Mutating an antibody Fv against a bacterial carboxypeptidase regulatory-like domain

The antibody covers a patch of strands and adjoining loops on its target, a bacterial carboxypeptidase regulatory-like domain-containing protein. The surface mixes acidic side chains with leucines, aromatic rings and exposed backbone. Every structure and outcome described here comes from computer prediction, and none has been measured in the laboratory.

Target sequence: MIRALTRTTALAATLAAPLALAPVGAAWAHTPLFSCYDNGDGTVLCEAGFSDGSSASGVAVRVLGADGGVVQESTMDANSEFTFDKPDGDYSVMFDAGEGHQITVPAADIY

Starting antibody: VH: QVQLVQSGAEVKKPGASVKVSCKASGYSLRPHRIVWVRQAPGQGLEWMGDLEVADGDTFYSENFKGRVTMTRDTSTSTVYMELSSLRSEDTAVYYCARVKRIFPSLDHWGQGTLVTVSS VL: DIQMTQSPSSLSASVGDRVTITCQASQDIDNELSWYQQKPGKAPKLLIYYASNLKDGVPSRFSGSGSGQDYTLTISSLQPEDFATYYCLQDYDEPWTFGQGTKLEIK

Backbone model:
Amino acid sequence: MIRALTRTTALAATLAAPLALAPVGAAWAHTPLFSCYDNGDGTVLCEAGFSDGSSASGVAVRVLGADGGVVQESTMDANSEFTFDKPDGDYSVMFDAGEGHQITVPAADIY
Amino acid sequence: QVQLVQSGAEVKKPGASVKVSCKASGYSLRPHRIVWVRQAPGQGLEWMGDLEVADGDTFYSENFKGRVTMTRDTSTSTVYMELSSLRSEDTAVYYCARVKRIFPSLDHWGQGTLVTVSS
Amino acid sequence: DIQMTQSPSSLSASVGDRVTITCQASQDIDNELSWYQQKPGKAPKLLIYYASNLKDGVPSRFSGSGSGQDYTLTISSLQPEDFATYYCLQDYDEPWTFGQGTKLEIK
């Protein structure tokens, strides 16, 4: 585990949308986890998983440019990681687990 | 192929210091936490502490407090563990390992560095 | 500090046997436990993370189970390459602590 902050942010699901977190039954018993880090060499590393411990391997991930257009589309690898070259200008990275389980990380949160 | 490559074996006298290096090959260390673990001959694994490579933040086991320093050089993707005031009971193999952040575990290990402390 | 008590300390078994190794934590560690295999002269190798998730590439005869304070590593049909020392590690709280190890030997 990243030091305790990741556990605290995993509980941030309690800050759920105004509609309250009414589970749609047991079929969605896991919450996506997604974080990105600057490698310091012009590339970015992203890591993913689910709150139940299951792997994010094969889940879609997209790099979005300043205009919101898709710069790169890929999937998380067998280690649930994804590495990409920083685009010029502003960007964001979207993890898309389907069923409305999307996380977008803005460049400002990647350091 | 991603690897952690450690410096070679060392022989030291009591009272000396040793500095073991651990270098990433095939990836950047900057995003990772690196732990150091030692193993005395015939004994189990002992956690020594860890280093957040990006900001240099460290946490040391009380067993080594005051004698251990962990540092990094991001330009060479290398981290270091220095143990001072060596004693014969510090004879051990010293490992570095990478912490995977989502559900932590030590998913990559260096090959180990034997440090022998004898008079 | 969280103490990890691993049982047994050593075990003799034959190829094909089912083997279980246990770790007990001194407090609830919320599945924040991993299992490692170590062969003589080699670095440890990750087998299982978050109590029950098999590391990619690890044979399916290895499995992990448990919750709270009590955790188990199972090898369903022992192979010659499985004779090694096994360790659990808790990462619930620093300092991280290993179990003392279980040496699995040929009977």
């Amino acid at each position: 585990m990243i030091r305790a902050l990741t556990r605290t942010t995993a509980l941030a699901a309690t800050l759920a949308a105004p509609l309250a977190l009414a589970p749609v039954g047991a079929a969605w018993a896991h919450t996506p986890l997604f974080s990105c880090y600057d490698n310091g060499d012009g590339t970015v590393l992203c890591e993913a998983g689910f709150s139940d411990g299951s792997s994010a391997s094969g889940v879609a991930v997209r790099v979005l440019g300043a205009d919101g257009g898709v710069v790169q589309e890929s999937t998380m690898d067998a280690n649930s990681e994804f590495t990409f070259d920083k685009p010029d200008g502003d960007y964001s990275v979207m993890f898309d687990a389907g069923e409305g389980h999307q996380i977008t990380v803005p460049a400002a949160d990647i350091y | 192929q991603v690897q952690l490559v450690q410096s070679g074996a060392e022989v030291k006298k009591p009272g000396a210091s040793v500095k073991v290096s651990c270098k990433a090959s095939g990836y950047s260390l900057r995003p990772h936490r690196i732990v150091w673990v030692r193993q005395a001959p015939g004994q189990g694994l002992e956690w020594m502490g860890d280093l957040e490579v990006a900001d240099g933040d460290t946490f040391y086991s009380e067993n080594f407090k005051g004698r251990v320093t962990m540092t990094r050089d991001t330009s060479t993707s290398t981290v270091y563990m220095e143990l001072s005031s060596l004693r014969s009971e510090d004879t051990a193999v010293y490992y570095c390992a990478r912490v995977k952040r989502i559900f932590p575990s030590l998913d990559h290990w260096g090959q180990g560095t034997l440090v022998t402390v004898s008079s | 500090d969280i103490q990890m008590t691993q049982s047994p300390s050593s075990l003799s078994a034959s190829v094909g046997d089912r083997v279980t190794i246990t770790c007990q934590a001194s407090q609830d560690i919320d599945n924040e436990l991993s299992w490692y295999q170590q062969k003589p002269g080699k670095a440890p190798k990750l087998l299982i993370y978050y109590a029950s998730n098999l590391k990619d590439g690890v044979p399916s005869r290895f499995s992990g189970s448990g919750s709270g304070q009590d955790y188990t590593l199972t090898i369903s049909s022992l192979q010659p390459e499985d004779f090694a020392t096994y360790y659990c590690l808790q990462d619930y709280d620093e300092p991280w602590t290993f179990g003392q190890g279980t040496k699995l030997e040929i009977k």

Antibody residues carry H: for the heavy chain or L: for the light chain, and target residues have no prefix. Numbering runs sequentially along each chain and follows no antibody scheme.

At the outset, CDR-H1 lies against Y37, D38, N39 and L45. CDR-H3 reaches across L33, E47, F50 and E81, and CDR-L2 rests on D52 and G53. Each mutant is compared with the parent sequence, meaning the best design so far.

1. H:S28Y with L:E32I ranks far lower. In CDR-H1, H:S28 donates or accepts a hydrogen bond at the backbone of N39. Tyrosine lies against N39 and D41 but loses that bond, while L:32 has no lasting contact in either form. The antibody shifts, breaking the H:K100 salt bridge to E47 and parting H:P31 from L45. The ring may be too bulky for this loop edge.

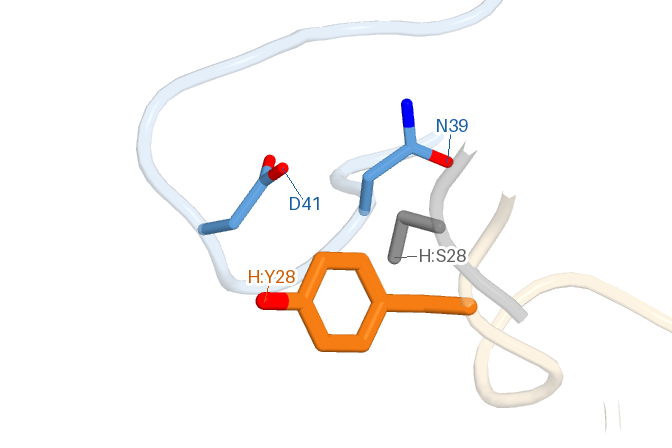
H:S28Y beside N39 and D41, with the old side chain in gray, the new one in orange and target residues in blue. Throughout, dashed lines are the polar contacts of just the one model drawn; the text goes by what most predictions agree on, which may be fewer bonds.

2. H:R33W with H:P104G gives a predicted loss. Neither original residue holds the target steadily. The tryptophan reaches L5 and R7, but the pose moves, H:K100 and H:R101 lose their bonds to E47, and H:F103 leaves F50. Glycine may loosen CDR-H3, or tryptophan may displace it.

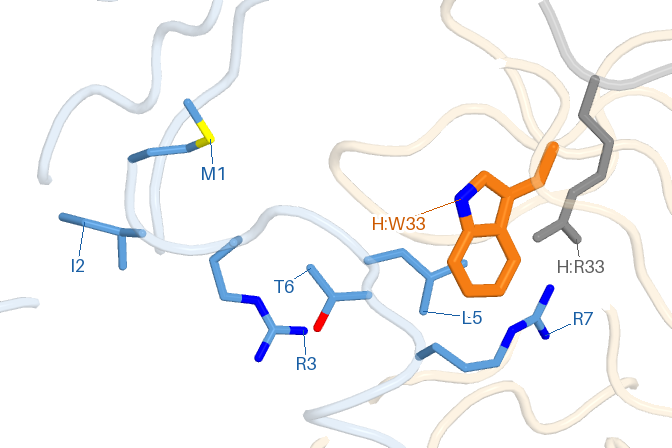
H:R33W with target residues including L5, T6 and R7.

3. With H:P31L and H:I102F, the modelled interaction gets much weaker, and the antibody cannot be placed reliably. In the parent sequence, H:P31 nestles against Y37, N39 and L45. H:I102 fits against L33, E47 and A48, with its backbone hydrogen-bonded to E47. Both replacements are hydrophobic but larger, so either could overfill a close fit.

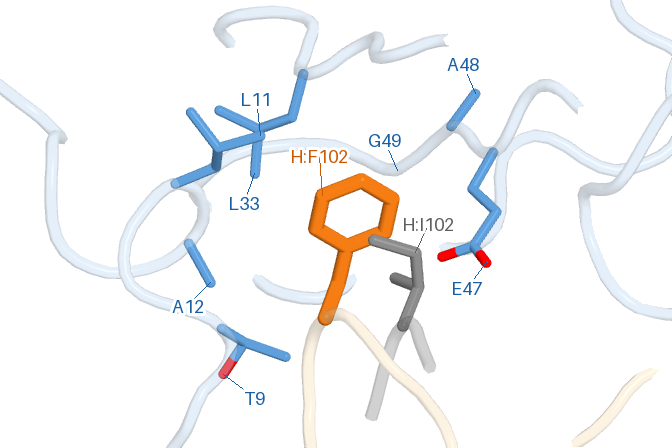
H:I102F with target residues including L33, E47 and A48.

4. H:R98N with H:K100S brings a large predicted loss. At the base of CDR-H3, H:R98 pairs with E81, while H:K100 bridges to E47 and E81 and bonds to the N79 backbone. Short, neutral side chains offer neither the charge nor the reach, which plausibly explains why no dependable pose emerges.

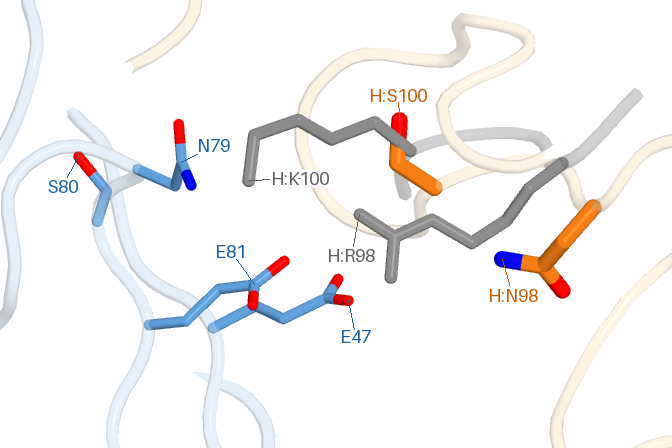
H:K100S and H:R98N near E47, N79, S80 and E81.

5. The mutant carrying H:P31K and L:N53S ranks much lower. Serine preserves the contacts of L:N53 with G53, so suspicion falls on the lysine. It keeps Y37 and bonds to the D38 backbone, but gives up the proline's fit against N39 and L45. As the antibody moves, H:F59 meets R3, while H:S28 loses its bond to N39 and both H:K100 and H:R101 lose theirs to E47.

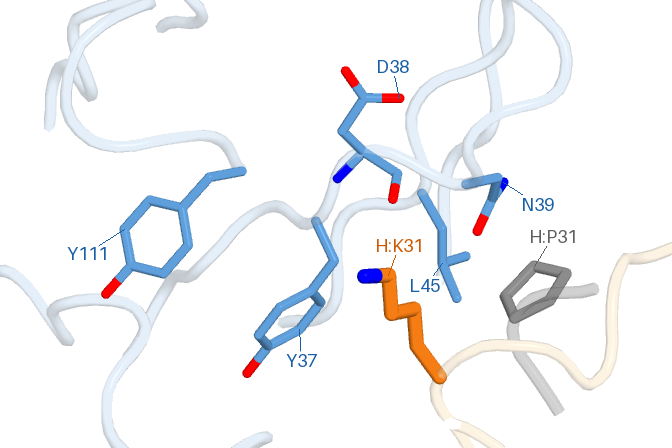
H:P31K among Y37, D38, N39 and L45.

6. H:D57Y plus H:R101Y makes the modelled interaction far weaker, leaving the pose uncertain. H:D57, in CDR-H2, has no stable contact to lose. H:R101 lies on Y37 and bonds to E47 through its backbone. A rigid ring may be a poor substitute for a flexible, positive side chain beside this acidic strand, though the other mutation could contribute.

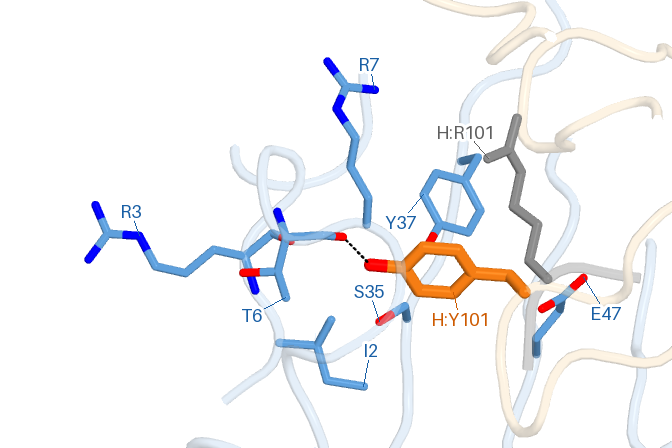
H:R101Y with target residues including S35, Y37 and E47.

7. Combining H:S28D and H:R101N produces a large predicted loss. No trustworthy complex is available to inspect. Aspartate puts negative charge where serine meets N39, in an already acidic region, and asparagine removes the long arginine that covers Y37. Either could be responsible.

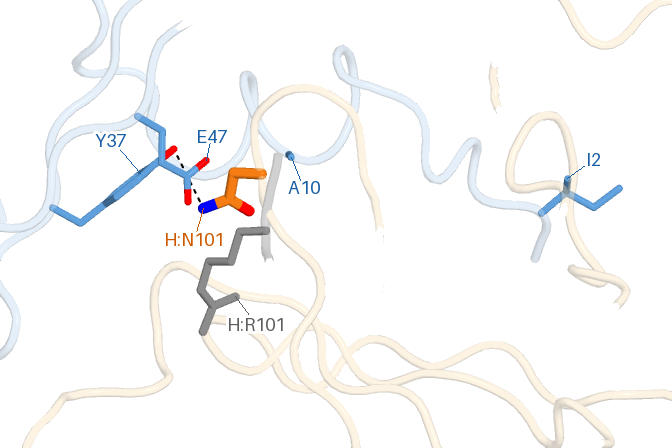
H:R101N with target residues including Y37 and E47.

8. H:R30I with H:R101N ranks lower. H:R30 normally bonds to the D38 backbone and leans on N39, whereas isoleucine only grazes that loop. H:N101 keeps the backbone bond to E47 and adds a further hydrogen bond there, but leaves Y37. In the shifted pose, H:P31 separates from N39 and H:K100 from E47. The extra bond apparently does not offset these changes.

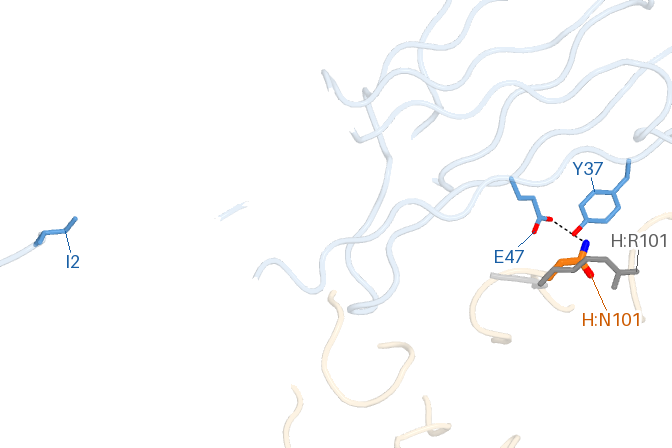
H:R101N alongside I2, Y37 and E47.

9. For H:R30Y with H:P104Y, the predicted loss is large. Like isoleucine, tyrosine at H:30 fails to replace the arginine's bond to D38. H:Y104 finds R7, where proline had no steady partner, but the antibody moves and loses the H:P31 contact with L45 and the H:K100 bridge to E47. Added aromatic surface seems a poor trade for the existing fit.

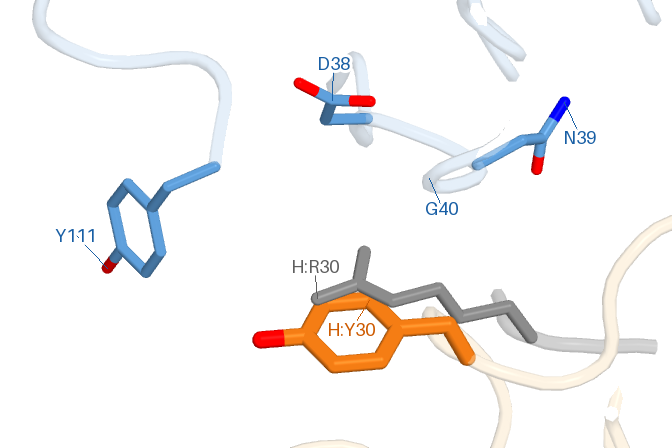
H:R30Y beside D38, N39 and G40.

10. H:R98D and L:W96V together weaken the modelled interaction. Reversing the charge at H:98 removes its salt bridge to E81, and H:K100 lets go of E47 as the pose changes. L:96 has no regular target contact before or after, although shrinking it could alter packing between the chains. The result fits a preference for positive charge opposite E81.

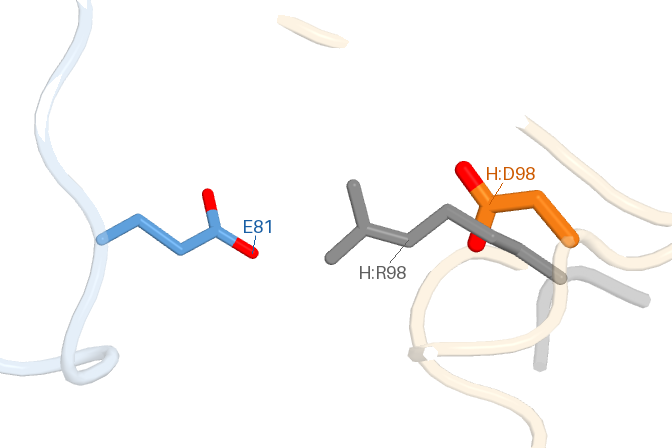
H:R98D and target residue E81.

11. H:P31R paired with L:Y49N ranks far lower, with no convincing placement of the antibody. The framework residue L:Y49 only skims G53 and S55, so it has little direct contact to lose. The likelier cause is the long arginine, which, like leucine and lysine, may not suit the space proline occupies against Y37, N39 and L45.

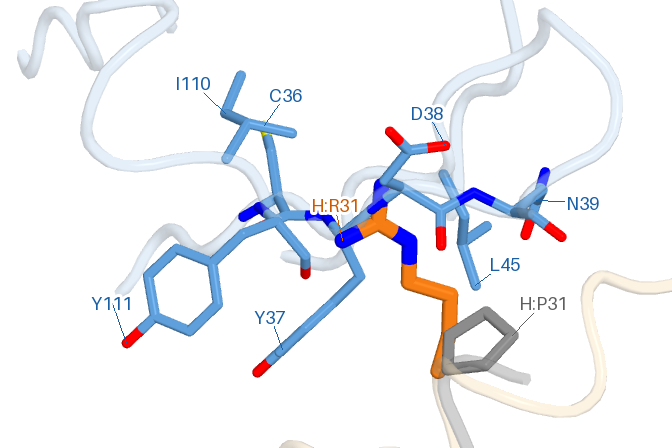
H:P31R laid onto the parent sequence's pose, near Y37, D38, N39 and L45.

12. A predicted loss follows from H:R30H with L:D56E. Either acid at L:56 merely brushes A78. Histidine at H:30 loses the bond to D38 and most contact with N39, and the H:P31 contact with L45 and the H:K100 bridge to E47 go too. Isoleucine, tyrosine and histidine all fall short at this loop, suggesting that arginine's reach and hydrogen-bond donors matter.

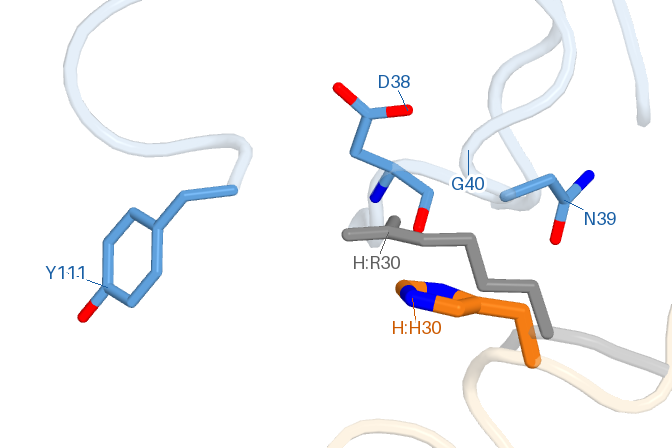
H:R30H beside D38, N39 and G40.

13. H:D57E with L:E32L leaves the ranking essentially unchanged. H:57 stays acidic and without a steady partner, while the leucine in CDR-L1 just reaches A4. The pose shifts, but these peripheral changes appear to add little. The starting antibody remains the parent sequence.

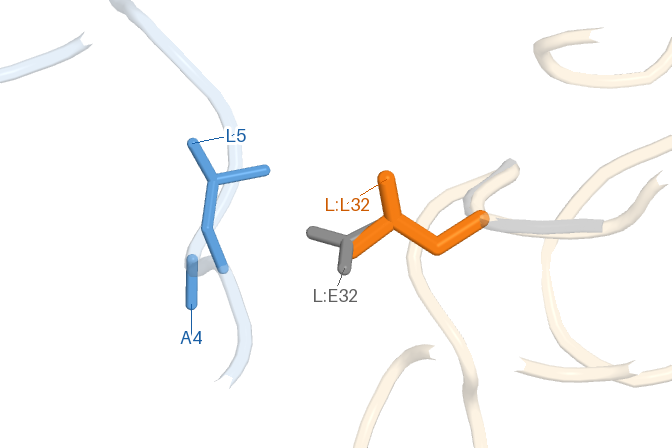
L:E32L near A4 and L5, with the earlier antibody laid onto the mutant's pose.

14. H:F103L with L:D56N ranks higher. Phenylalanine at H:103 contacts L33, F50, S51 and G53. Leucine keeps L33 and G53 and, in a shifted pose, lies against R3 and forms a backbone-to-backbone hydrogen bond with it. L:N56 lightly touches N79 as well as A78. The smaller leucine may make room for the target's N-terminal segment, though removing a negative charge at L:56 could also help. The H:K100 bridge to E47 is lost here too, so its loss alone need not lower the ranking. Both mutations enter the parent sequence.

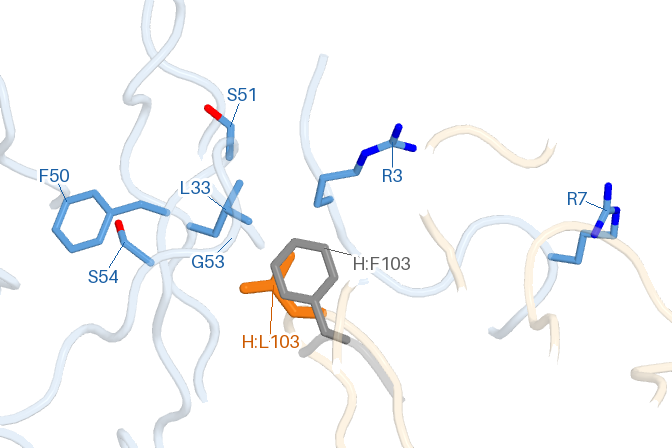
H:F103L with target residues including R3, L33, F50 and G53.

15. With L:Y50V and L:D91M, the modelled interaction gets stronger. In the current parent sequence, L:Y50 hydrogen-bonds to R3 and rests on R3, D52 and G53. Valine retains none of this, and methionine in CDR-L3 makes only glancing contact with L5, where aspartate had no steady partner. These contacts do not explain the predicted gain. The pose shifts again, perhaps because a smaller, less charged surface accommodates the N-terminal segment better. Both mutations are carried forward.

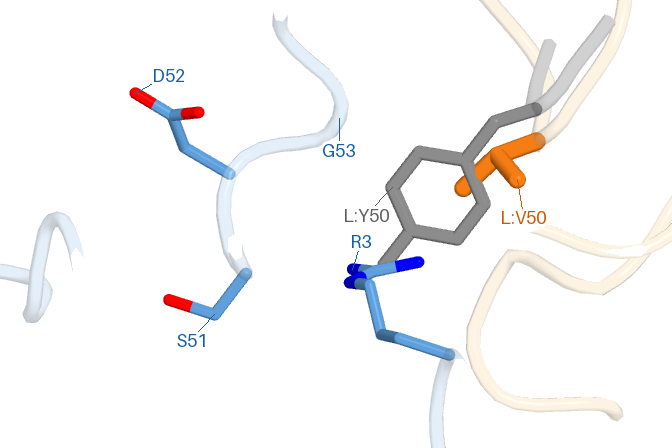
L:Y50V near R3, S51, D52 and G53.

16. H:P31A with L:N31D gives a large predicted loss. Alanine keeps L45 but loses Y37 and N39. A new salt bridge from L:D31 to R3 and a new contact between H:H32 and L45 do not compensate. Since smaller and larger replacements at H:31 all appear in much weaker-ranked mutants, proline's particular shape and backbone rigidity probably matter.

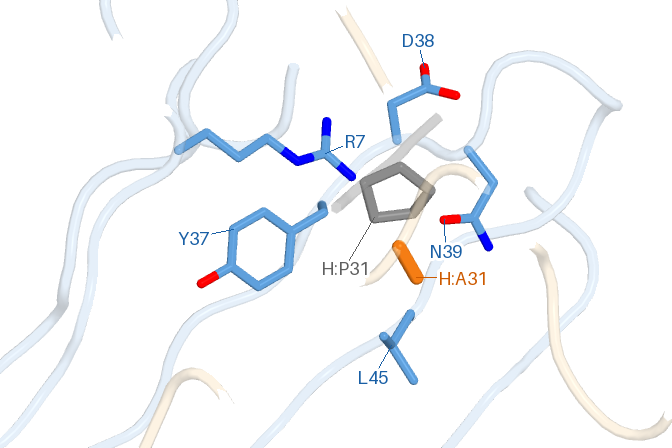
H:P31A with target residues including Y37, N39 and L45.

17. L:Y92L with L:D93Y ranks about level with the parent sequence. Neither CDR-L3 position engages the target consistently before or after, which fits the unchanged outcome. These mutations are not kept.

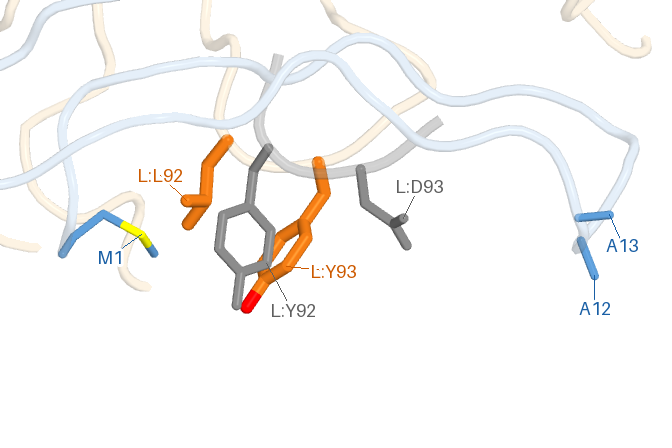
L:Y92L and L:D93Y with target residues M1, A12 and A13.

The best design overall is mutant 15, carrying H:F103L, L:D56N, L:Y50V and L:D91M. It ranks far higher than the starting antibody, and its interface is predicted with confidence. The mutations arrive in pairs, so their individual contributions remain unknown.

Final antibody: VH: QVQLVQSGAEVKKPGASVKVSCKASGYSLRPHRIVWVRQAPGQGLEWMGDLEVADGDTFYSENFKGRVTMTRDTSTSTVYMELSSLRSEDTAVYYCARVKRILPSLDHWGQGTLVTVSS VL: DIQMTQSPSSLSASVGDRVTITCQASQDIDNELSWYQQKPGKAPKLLIYVASNLKNGVPSRFSGSGSGQDYTLTISSLQPEDFATYYCLQMYDEPWTFGQGTKLEIK

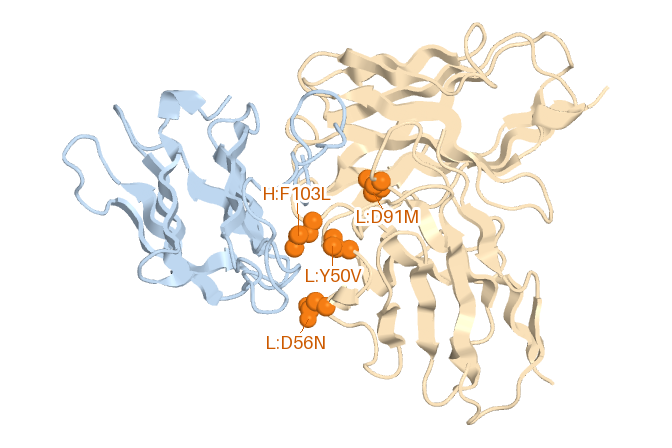
The final complex, with the target in pale blue, the antibody in pale orange and side chains that differ from the start as orange spheres.

The predictions favor a binder that preserves the heavy chain's fit along the strands and the N39 loop. That means a small hydroxyl side chain at H:28 for the N39 backbone, arginine at H:30 for the D38 backbone, and proline at H:31 against Y37, N39 and L45. In CDR-H3, they favor long, positive side chains at H:98 and H:100 facing E81, arginine at H:101 over Y37, and isoleucine at H:102 against L33 and A48. The backbones of H:101 and H:102 hold E47.

They also favor accommodating the N-terminal segment. In the final model, L5 lies against H:R101, H:P104 and L:W96 and shares a backbone hydrogen bond with H:R101, while R7 forms a salt bridge with H:E52. H:L103 and L:N53 cover G53. Aliphatic side chains at H:103, L:50 and L:91, with a neutral amide at L:56, accompany this arrangement. Some like charges remain close together, with H:R30 and H:R101 near R7 and H:D107 near E81.

The changes to avoid, on these predictions, are replacing the prolines at H:31 or H:104, removing the positive side chains that face the acidic patch, and adding bulky rings to CDR-H1 or CDR-H3 at the cost of their existing fit.